# Reading a Nanobody Interface, One Replacement at a Time

The surface in question is a mostly greasy patch: one face of a helix, the loop that follows it, and the edges of nearby strands, with a few polar and acidic side chains around the nonpolar ones. It belongs to a DUF3630 domain-containing protein from Acidobacteriota, possibly one domain of it; "DUF" marks a family whose function is uncharacterised. The binder is a nanobody, a single antibody domain that reaches its target mainly through three loops, CDR1, CDR2 and CDR3.

Every structure and every verdict below is computed; nothing here has been tested at the bench.

Target: MNSLRRFEILIPLQFNDGTEVSDDLISDALLEIVGEFGALSYYPNSVQGRWTNEDTVYIDRNSKIVIDIQNTPENIQWMRDYKARWKEKLDQLDLWLISYEIDVF

Starting nanobody: QVQLQESGGGLVQAGGSLRLSCAASGNIDSGTLMGWYRQAPGKEREFVAGIIDVFTLYADSVKGRFTISRDNAKNTVYLQMNSLKPEDTAVYYCAATQPSPRSGYWGQGTQVTVSS

Modelled complex:
Amino acid sequence: MNSLRRFEILIPLQFNDGTEVSDDLISDALLEIVGEFGALSYYPNSVQGRWTNEDTVYIDRNSKIVIDIQNTPENIQWMRDYKARWKEKLDQLDLWLISYEIDVF
Amino acid sequence: QVQLQESGGGLVQAGGSLRLSCAASGNIDSGTLMGWYRQAPGKEREFVAGIIDVFTLYADSVKGRFTISRDNAKNTVYLQMNSLKPEDTAVYYCAATQPSPRSGYWGQGTQVTVSS
Repeated sequence: MNSLRRFEILIPLQFNDGTEVSDDLISDALLEIVGEFGALSYYPNSVQGRWTNEDTVYIDRNSKIVIDIQNTPENIQWMRDYKARWKEKLDQLDLWLISYEIDVF
Repeated sequence: QVQLQESGGGLVQAGGSLRLSCAASGNIDSGTLMGWYRQAPGKEREFVAGIIDVFTLYADSVKGRFTISRDNAKNTVYLQMNSLKPEDTAVYYCAATQPSPRSGYWGQGTQVTVSS
């Protein structure tokens, strides 16, 4: 069974104090993923709702990374570790990371 | 559908330079990573350099020696390879990958051989 899992992570374009995240830092975040998995999709001005569906708060300045990789515990753990590292590097209280199993036809 | 056509490979002495070209037929979204991967005999294919949105990305092994650029009018990506080393010997593949290498478009590959 060829099981893939899609991961979506939001990368804020500003630190908590409102200062801009540098292009170099964004490039480092993208490079870690492409270096590990060889692919990604990037959406530079994506807006995502917050945790509650009915109280959606738009984050005006986020980017989004999407990757489809094998649905394995190792890949899930790698993405959890990635989120933890980049939460610290971007000085965020949290980073939005979701994933789900997909079928590709 | 997108088709990718590589050119520019060959044999070169260590310290030399080569420029690879990859022409794409069809539109590539700015959110798609377009760039170069390489595979040496007996090794796994590895990322070399790529362009996504406004960002250029380089593997550590090629930073400072390779430069990737894009000509949007020609829908073509170039890899300028300077200060070539024997360990750069590989088949170089152009690819437009999103969001999985399996779902991407790949060129046929072009051989780069760096003699000592």

Numbering simply counts along each chain and is not an antibody numbering scheme.

On the target, the helical part of the patch includes D23, I26, S27, L30, L31 and V34. The loop supplies G38, A39 and L40, and the strands add S41, Y42, V66, I67 and D68. In the starting model, CDR2 of the binder lies along the helix: F55 touches D23, I26, S27, L30 and Y42, while L57 rests against S27, L30 and L31. From CDR1, L33 meets V34, and the backbone of G31 hydrogen-bonds with that of Y42. CDR3 reaches A39 through T97 and P101, and D68 through P99 and S100. Two framework residues, Y37 and F47, complete the contact.

Each variant below changes the template, meaning the best design so far. At first, that is the starting nanobody.

## 1. Y58Q with Q98L

Y58, in CDR2, makes only light contact with the target's L31. Q98, in CDR3, grazes L40 and S41. The variant replaces the first with glutamine and the second with leucine.

Computed binding hardly moves, and the template stays as it is. Q58 still brushes L31, while L98 gains a backbone-to-backbone hydrogen bond with L40. Both original side chains sit lightly on the target, which may be why exchanging them matters little.

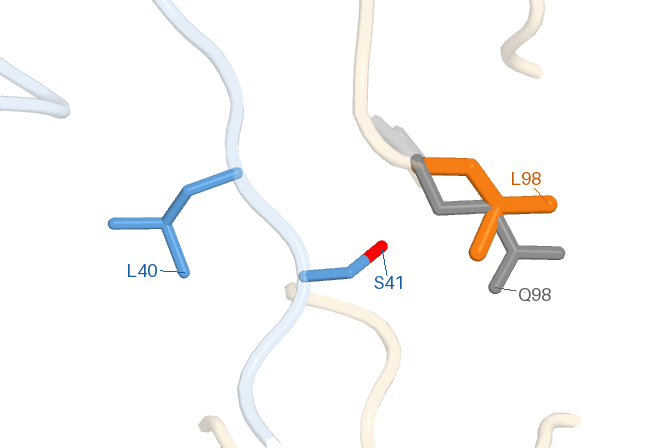
Q98L beside target residues L40 and S41, with the old side chain in gray, the new one in orange and the target in blue. The close-ups each come from a single predicted structure, whose polar contacts are dashed; the description keeps to bonds found in a majority of the models.

## 2. D53T with L57Q

Both replacements are in CDR2. D53 lies against the target's Y42 and P44, and L57 against S27, L30 and L31. Threonine removes a negative charge at 53; glutamine puts a polar group where leucine was.

The calculation strongly disfavors this variant, so the template is kept. The model no longer places the nanobody reliably, leaving no new contacts to interpret. A polar side chain facing L30 and L31 is a plausible cause, but the two replacements arrive together and cannot be separated.

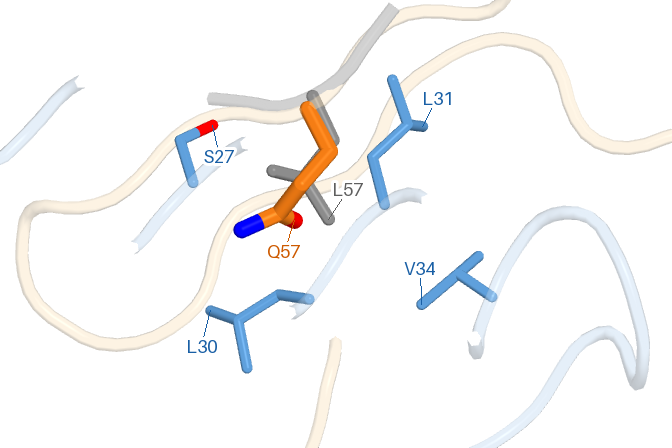
L57Q beside target residues S27, L30, L31 and V34.

## 3. R102L

R102 is near the end of CDR3 and touches the target's Q70 only slightly. Leucine trades its long, positively charged side chain for a shorter, nonpolar one.

The outcome is level with the template, which does not change. L102 makes faint contact with L4 and Q70. The arginine probably contributes little here, since its charge can be removed at no clear predicted cost.

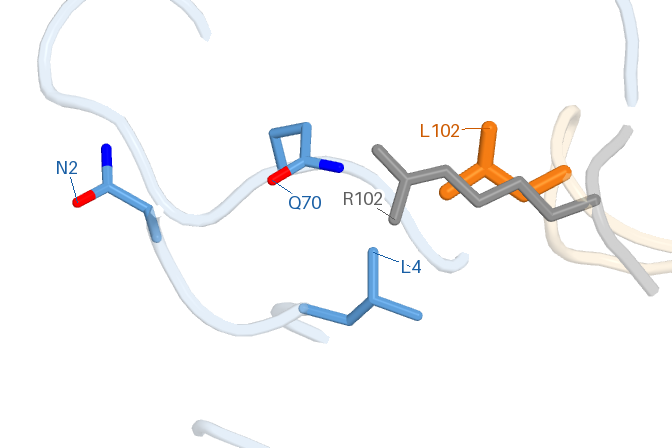
R102L beside target residues N2, L4 and Q70.

## 4. L33Y

L33, in CDR1, sits against V34 on the target's helix. Tyrosine is larger, aromatic and carries a hydroxyl group.

This replacement is predicted to diminish binding severely, and the template stands. No dependable placement of the nanobody emerges, so the fate of the V34 contact is unknown. Tyrosine may simply be too bulky for the space leucine fills.

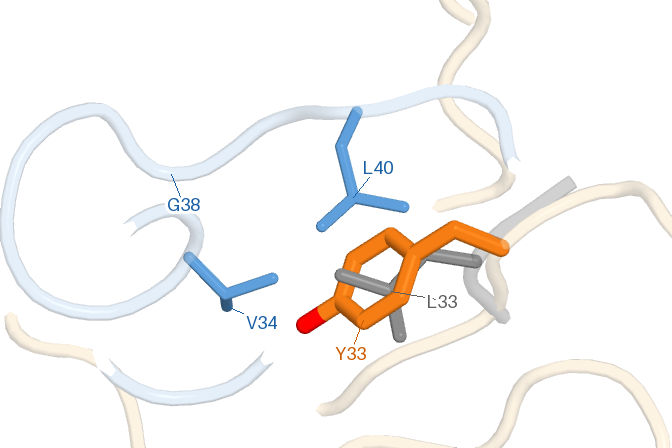
L33Y beside target residues V34, G38 and L40.

## 5. L57V with S100Y

Here L57 of CDR2, which rests on S27, L30 and L31, becomes the slightly smaller valine. At the same time S100 of CDR3, which lies against D68, becomes the much larger tyrosine.

Computed binding goes down steeply; the template is retained. Again the model gives no trustworthy arrangement to read. Valine could leave part of the leucine's space empty, or tyrosine could crowd CDR3, and this variant cannot say which matters.

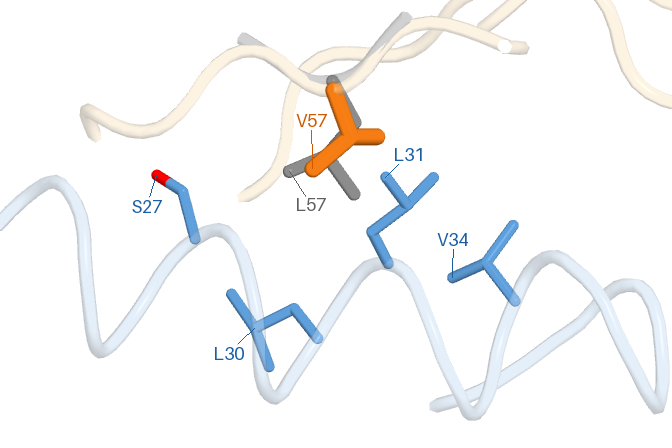
L57V beside target residues S27, L30, L31 and V34.

## 6. L33E

The same CDR1 leucine, in contact with V34, is now replaced by glutamate, which is similar in length but negatively charged.

The calculation disfavors it, though less severely than L33Y, and the template remains in place. E33 keeps only a slight touch on V34 and L40. A charged group is likely a poor match for these nonpolar neighbors.

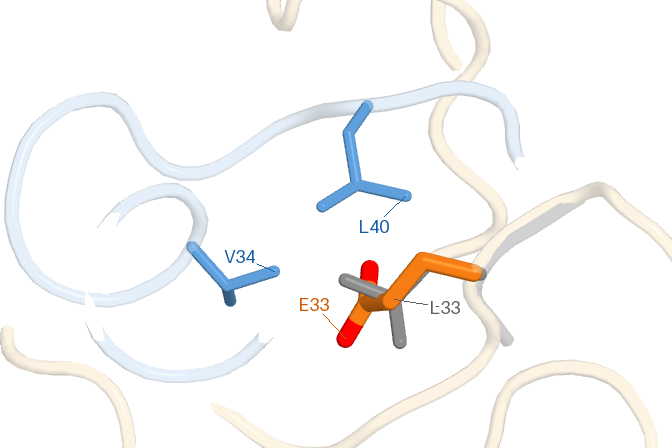
L33E beside target residues V34 and L40.

## 7. P101V with R102N

Two adjacent CDR3 residues change. P101 rests against A39 of the target, and R102 lightly touches Q70. Valine is nonpolar like proline but lacks its rigid ring; asparagine is short, polar and uncharged.

This variant is favored by the calculation and becomes the template, so V101 and N102 are carried forward. V101 now lies against G38 instead of A39, while N102 has no lasting contact with the target. Valine may let the loop settle more easily than proline does, but the credit belongs to the pair, since neither replacement is tried alone.

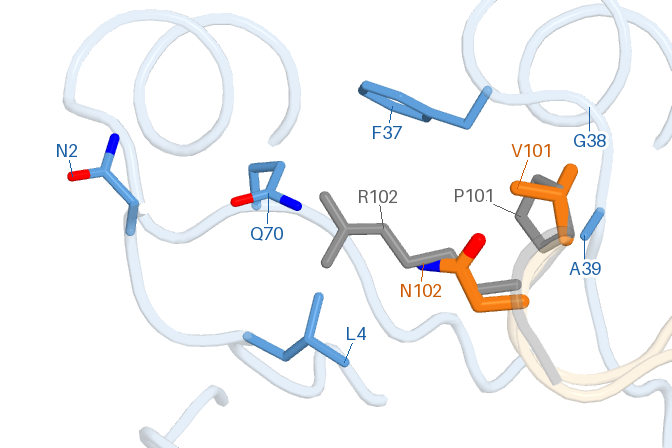
P101V and R102N beside target residues N2, L4, F37, G38, A39 and Q70.

## 8. F55S with Y58F

In CDR2, F55 spans D23, I26, S27, L30 and Y42, and Y58 touches L31 lightly. Serine replaces the large aromatic ring at 55 with a small polar group, while phenylalanine removes only the hydroxyl at 58.

A large drop in computed binding follows, and the template from the previous variant holds. S55 grazes just S27 and L30, and F58 still brushes L31. Nearby, I52 loses L40, D53 loses Y42 and L57 loses L31. The shrunken side chain at 55 is a likely contributor, although this pair alone does not prove it.

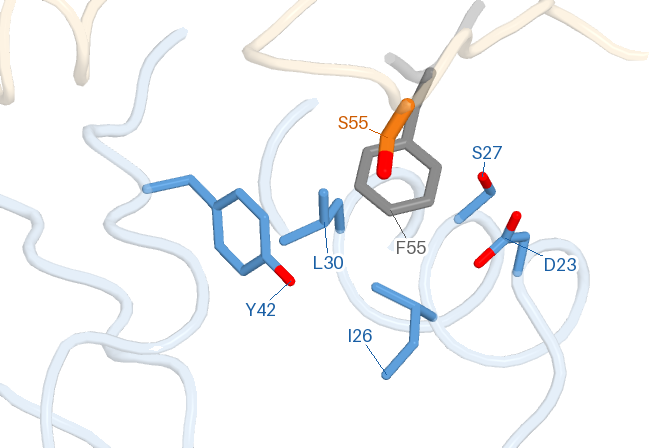
F55S beside target residues D23, I26, S27, L30 and Y42.

## 9. F55R

F55 is changed by itself this time, to arginine: long and flexible, with a positive charge that could meet the target's D23.

Even so, the replacement is predicted to diminish binding, and the template is unchanged. R55 does form a salt bridge with D23, along with a hydrogen bond to that residue's backbone. It also hydrogen-bonds with S27 and Y42 and touches I26. Its contact with L30 is gone, however, as are those of D53 with Y42 and L57 with L31. The new polar bonds apparently do not repay the lost nonpolar contact.

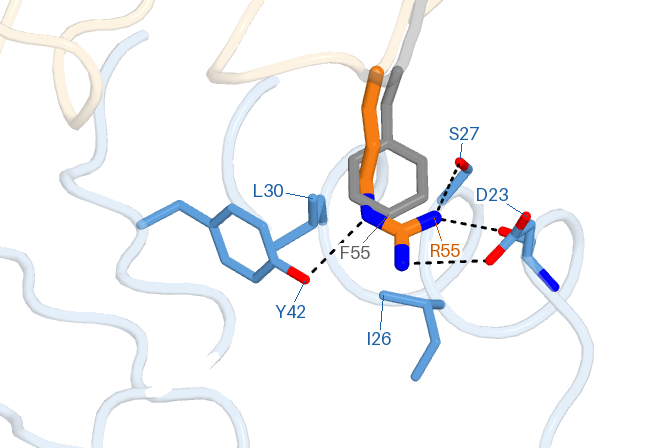
F55R beside target residues D23, I26, S27, L30 and Y42.

## 10. F55S

This variant isolates the serine seen earlier, leaving Y58 alone. The starting contacts of F55 are the same five: D23, I26, S27, L30 and Y42.

Serine on its own is heavily disfavored by the calculation, and the template persists. S55 retains only a faint touch on Y42, while D53 again loses Y42 and L57 loses L31. Serine is probably too small and too polar to replace the phenylalanine, and Y58F is not needed to produce a large predicted loss.

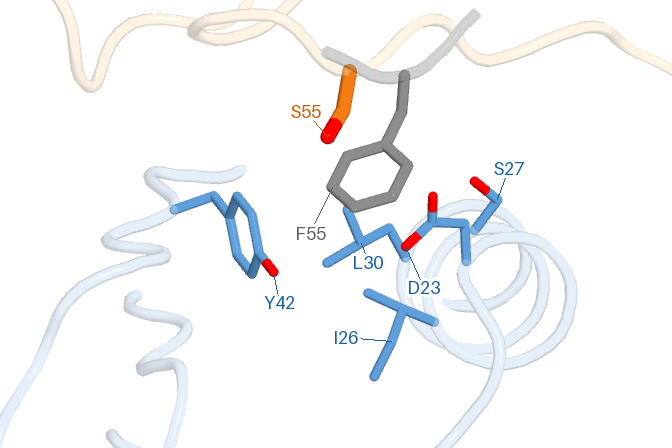
F55S, as a single replacement, beside target residues D23, I26, S27, L30 and Y42.

## 11. G31N

G31, in CDR1, has no side chain to offer; its contact is the backbone-to-backbone hydrogen bond with Y42. Asparagine adds a small polar side chain.

Computed binding stays about where it was, and so does the template. N31 preserves the hydrogen bond and adds contact with Y43, but I52 loses L40 and L57 loses L31. The gain and the losses may roughly cancel.

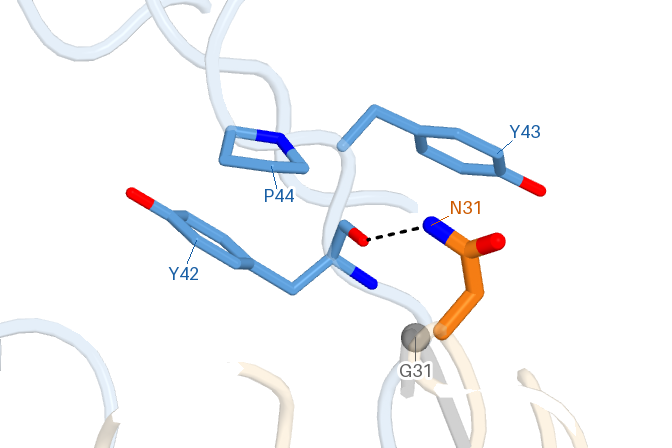
G31N beside target residues Y42, Y43 and P44.

## 12. I52M

I52, in CDR2, sits against L40 and Y42. Methionine is also nonpolar, but longer and more flexible.

The variant fares worse than the template, which is kept. M52 holds both original contacts and adds L30, yet D53 loses Y42 and P44, and L57 loses L31. The longer side chain probably disturbs its neighbors, a reminder that one residue's gain can be the interface's loss.

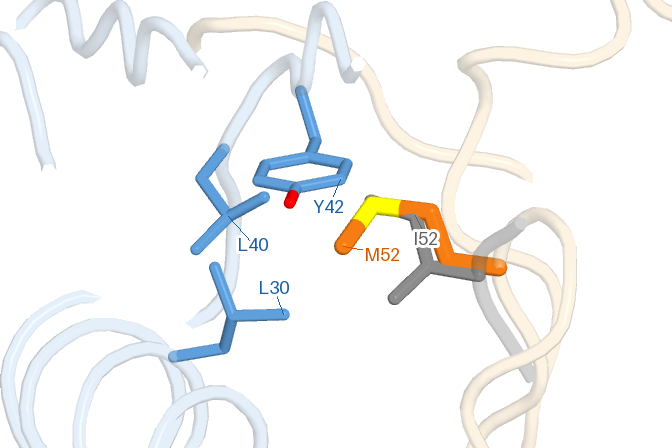
I52M beside target residues L30, L40 and Y42.

## 13. Q98Y

Attention returns to CDR3, where Q98 lightly touches L40 and S41. Tyrosine brings a large aromatic side chain.

No clear change is predicted, and the template carries on. Y98 forms a backbone-to-backbone hydrogen bond with L40, as L98 does in the first variant. In neither case does that bond come with a visible improvement.

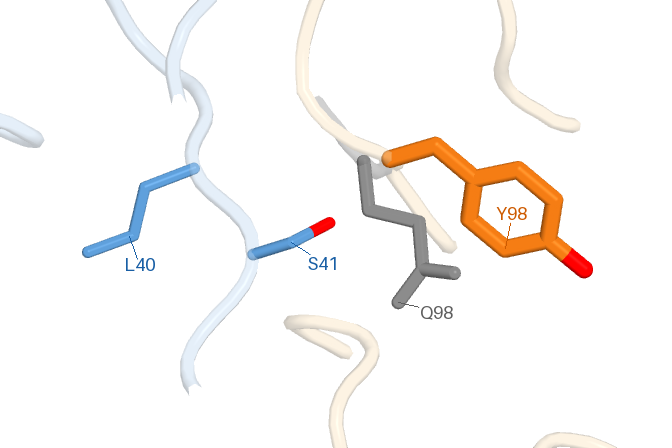
Q98Y beside target residues L40 and S41.

## 14. F55I

F55, with its contacts to D23, I26, S27, L30 and Y42, becomes isoleucine. This keeps the nonpolar character but gives up the aromatic ring.

Computed binding goes down, and the template is not replaced. I55 reaches only D23 and S27. The backbone of neighboring T56 gains a hydrogen bond to S27, but I52 loses L40 and D53 loses Y42. Isoleucine, being smaller, likely cannot cover the same area.

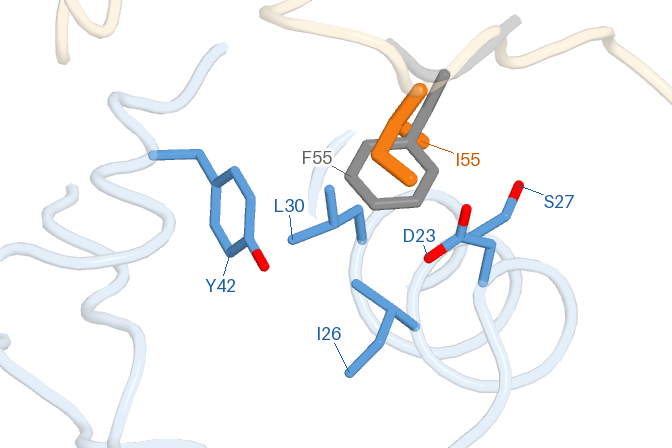
F55I beside target residues D23, I26, S27, L30 and Y42.

## 15. L33A

Alanine now takes the place of L33, the CDR1 residue against V34. It is nonpolar too, but much smaller.

This variant falls far below the template, which survives intact. The model finds no reliable placement for the nanobody. Alanine probably leaves too little nonpolar surface, though the contacts do not explain why it ranks below the charged glutamate.

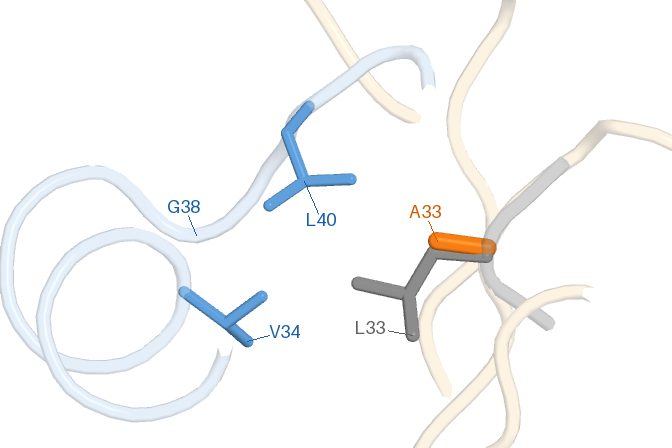
L33A beside target residues V34, G38 and L40.

## 16. Q98G

Q98, still grazing L40 and S41 from CDR3, is replaced by glycine, which removes the side chain altogether.

The replacement is predicted to boost binding, and G98 joins V101 and N102 in the template. G98 makes the backbone-to-backbone hydrogen bond with L40. Since leucine and tyrosine make it too without any clear benefit, the bond alone cannot explain the gain; glycine's small size and flexibility may help the loop.

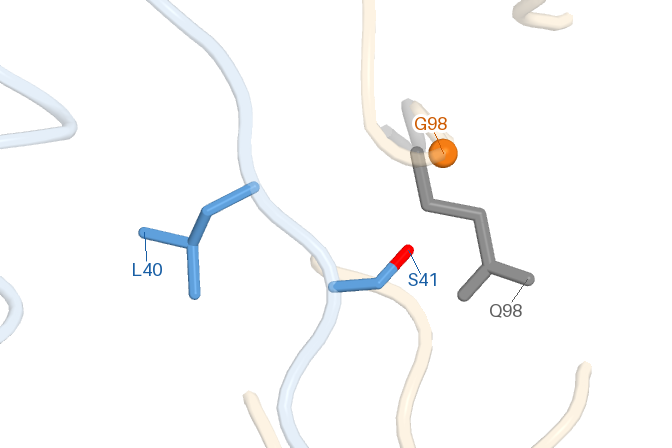
Q98G beside target residues L40 and S41.

## 17. L57F with S100V

L57 of CDR2, resting on S27, L30 and L31, becomes the larger, aromatic phenylalanine. S100 of CDR3, next to D68, becomes valine, exchanging a small polar side chain for a nonpolar one.

The pair is strongly disfavored by the calculation, leaving the template untouched. F57 keeps L30 and L31 but not S27, and V100 stays near D68. Around them, P99 gains S41, and V101 gains I69 and a backbone-to-backbone hydrogen bond with D68. Y37, however, loses both its contact with G38 and its hydrogen bond to that residue's backbone, and F47 loses V34. The added bulk may shift the nanobody, but which replacement is responsible remains open.

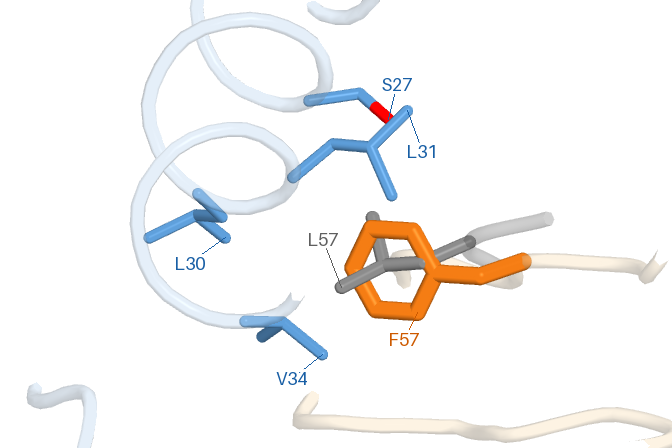
L57F beside target residues S27, L30, L31 and V34.

## 18. T97S

T97, at the start of CDR3, lies close to G38, A39 and L40, touching each lightly in the current template. Serine keeps the hydroxyl but drops threonine's methyl group.

Computed binding declines, and the template is retained. S97 gains a hydrogen bond to the backbone of L40, while F55 loses its contact with S27. The missing methyl group may cost more than the new bond returns.

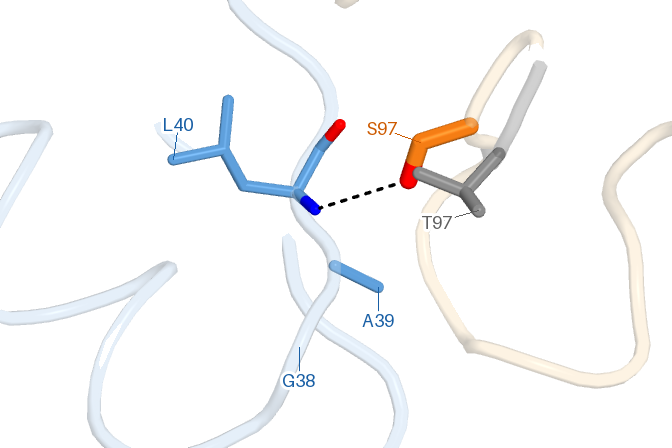
T97S beside target residues G38, A39 and L40.

## 19. G31Y

G31 of CDR1, hydrogen-bonded through its backbone to Y42, is replaced by tyrosine, a far larger side chain than the asparagine tried before.

The prediction is essentially level, so the template stands. Y31 keeps the backbone bond and touches Y43, just as N31 does. Contact with Y43 apparently adds little here.

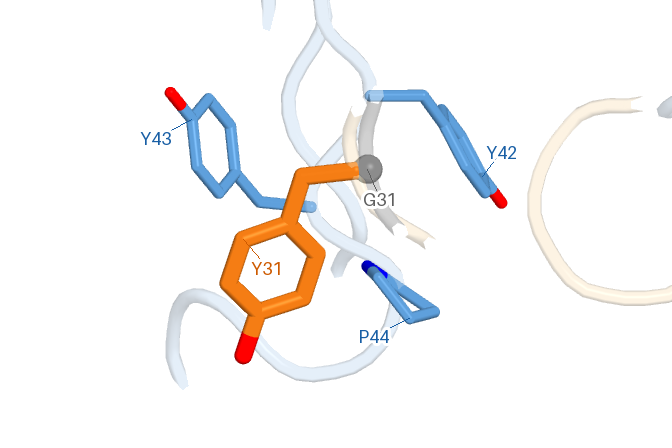
G31Y beside target residues Y42, Y43 and P44.

## The design that emerges

The best design overall is the starting nanobody with three CDR3 replacements: Q98G, P101V and R102N. Its computed binding is far better than that of the starting design, though confidence in the modelled interface is only moderate.

Final nanobody: QVQLQESGGGLVQAGGSLRLSCAASGNIDSGTLMGWYRQAPGKEREFVAGIIDVFTLYADSVKGRFTISRDNAKNTVYLQMNSLKPEDTAVYYCAATGPSVNSGYWGQGTQVTVSS

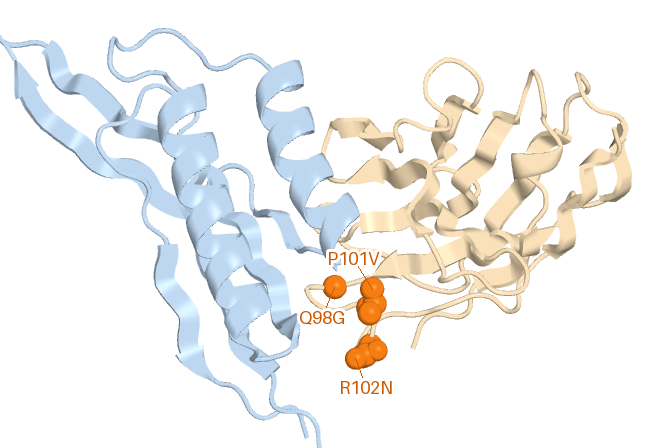
The whole final complex, with the target in pale blue, the binder in pale orange and the side chains that differ from the start shown as orange spheres.

## What this target wants from a binder

The predictions favor a nonpolar core set against the helix. Position 55 gives the clearest lesson: phenylalanine outranks serine, arginine and isoleucine, each tried alone. It wants a broad aromatic side chain, and even a salt bridge to D23 does not make up for losing one. Position 33 wants leucine, with tyrosine, alanine and glutamate all ranking lower. At position 52, isoleucine is preferred to the longer methionine.

Leucine also looks well suited to position 57, facing S27, L30 and L31. That lesson is less certain, because glutamine, valine and phenylalanine were each tried alongside another replacement. The same doubt covers D53 and S100, whose own preferences are never isolated.

In CDR3, the predictions favor threonine over serine at 97 and glycine at 98, where leucine and tyrosine bring no clear change. Valine at 101 and asparagine at 102 are favored as a pair. Leucine at 102 is neutral, so the arginine there seems dispensable. Position 31 tolerates asparagine and tyrosine, both of which keep the backbone bond to Y42.

What to avoid, then, is shrinking or charging the side chains that meet the helix, or adding bulk there on the assumption that more contact is better. A new hydrogen bond or salt bridge is worth little in these predictions if the neighboring contacts come apart to make it.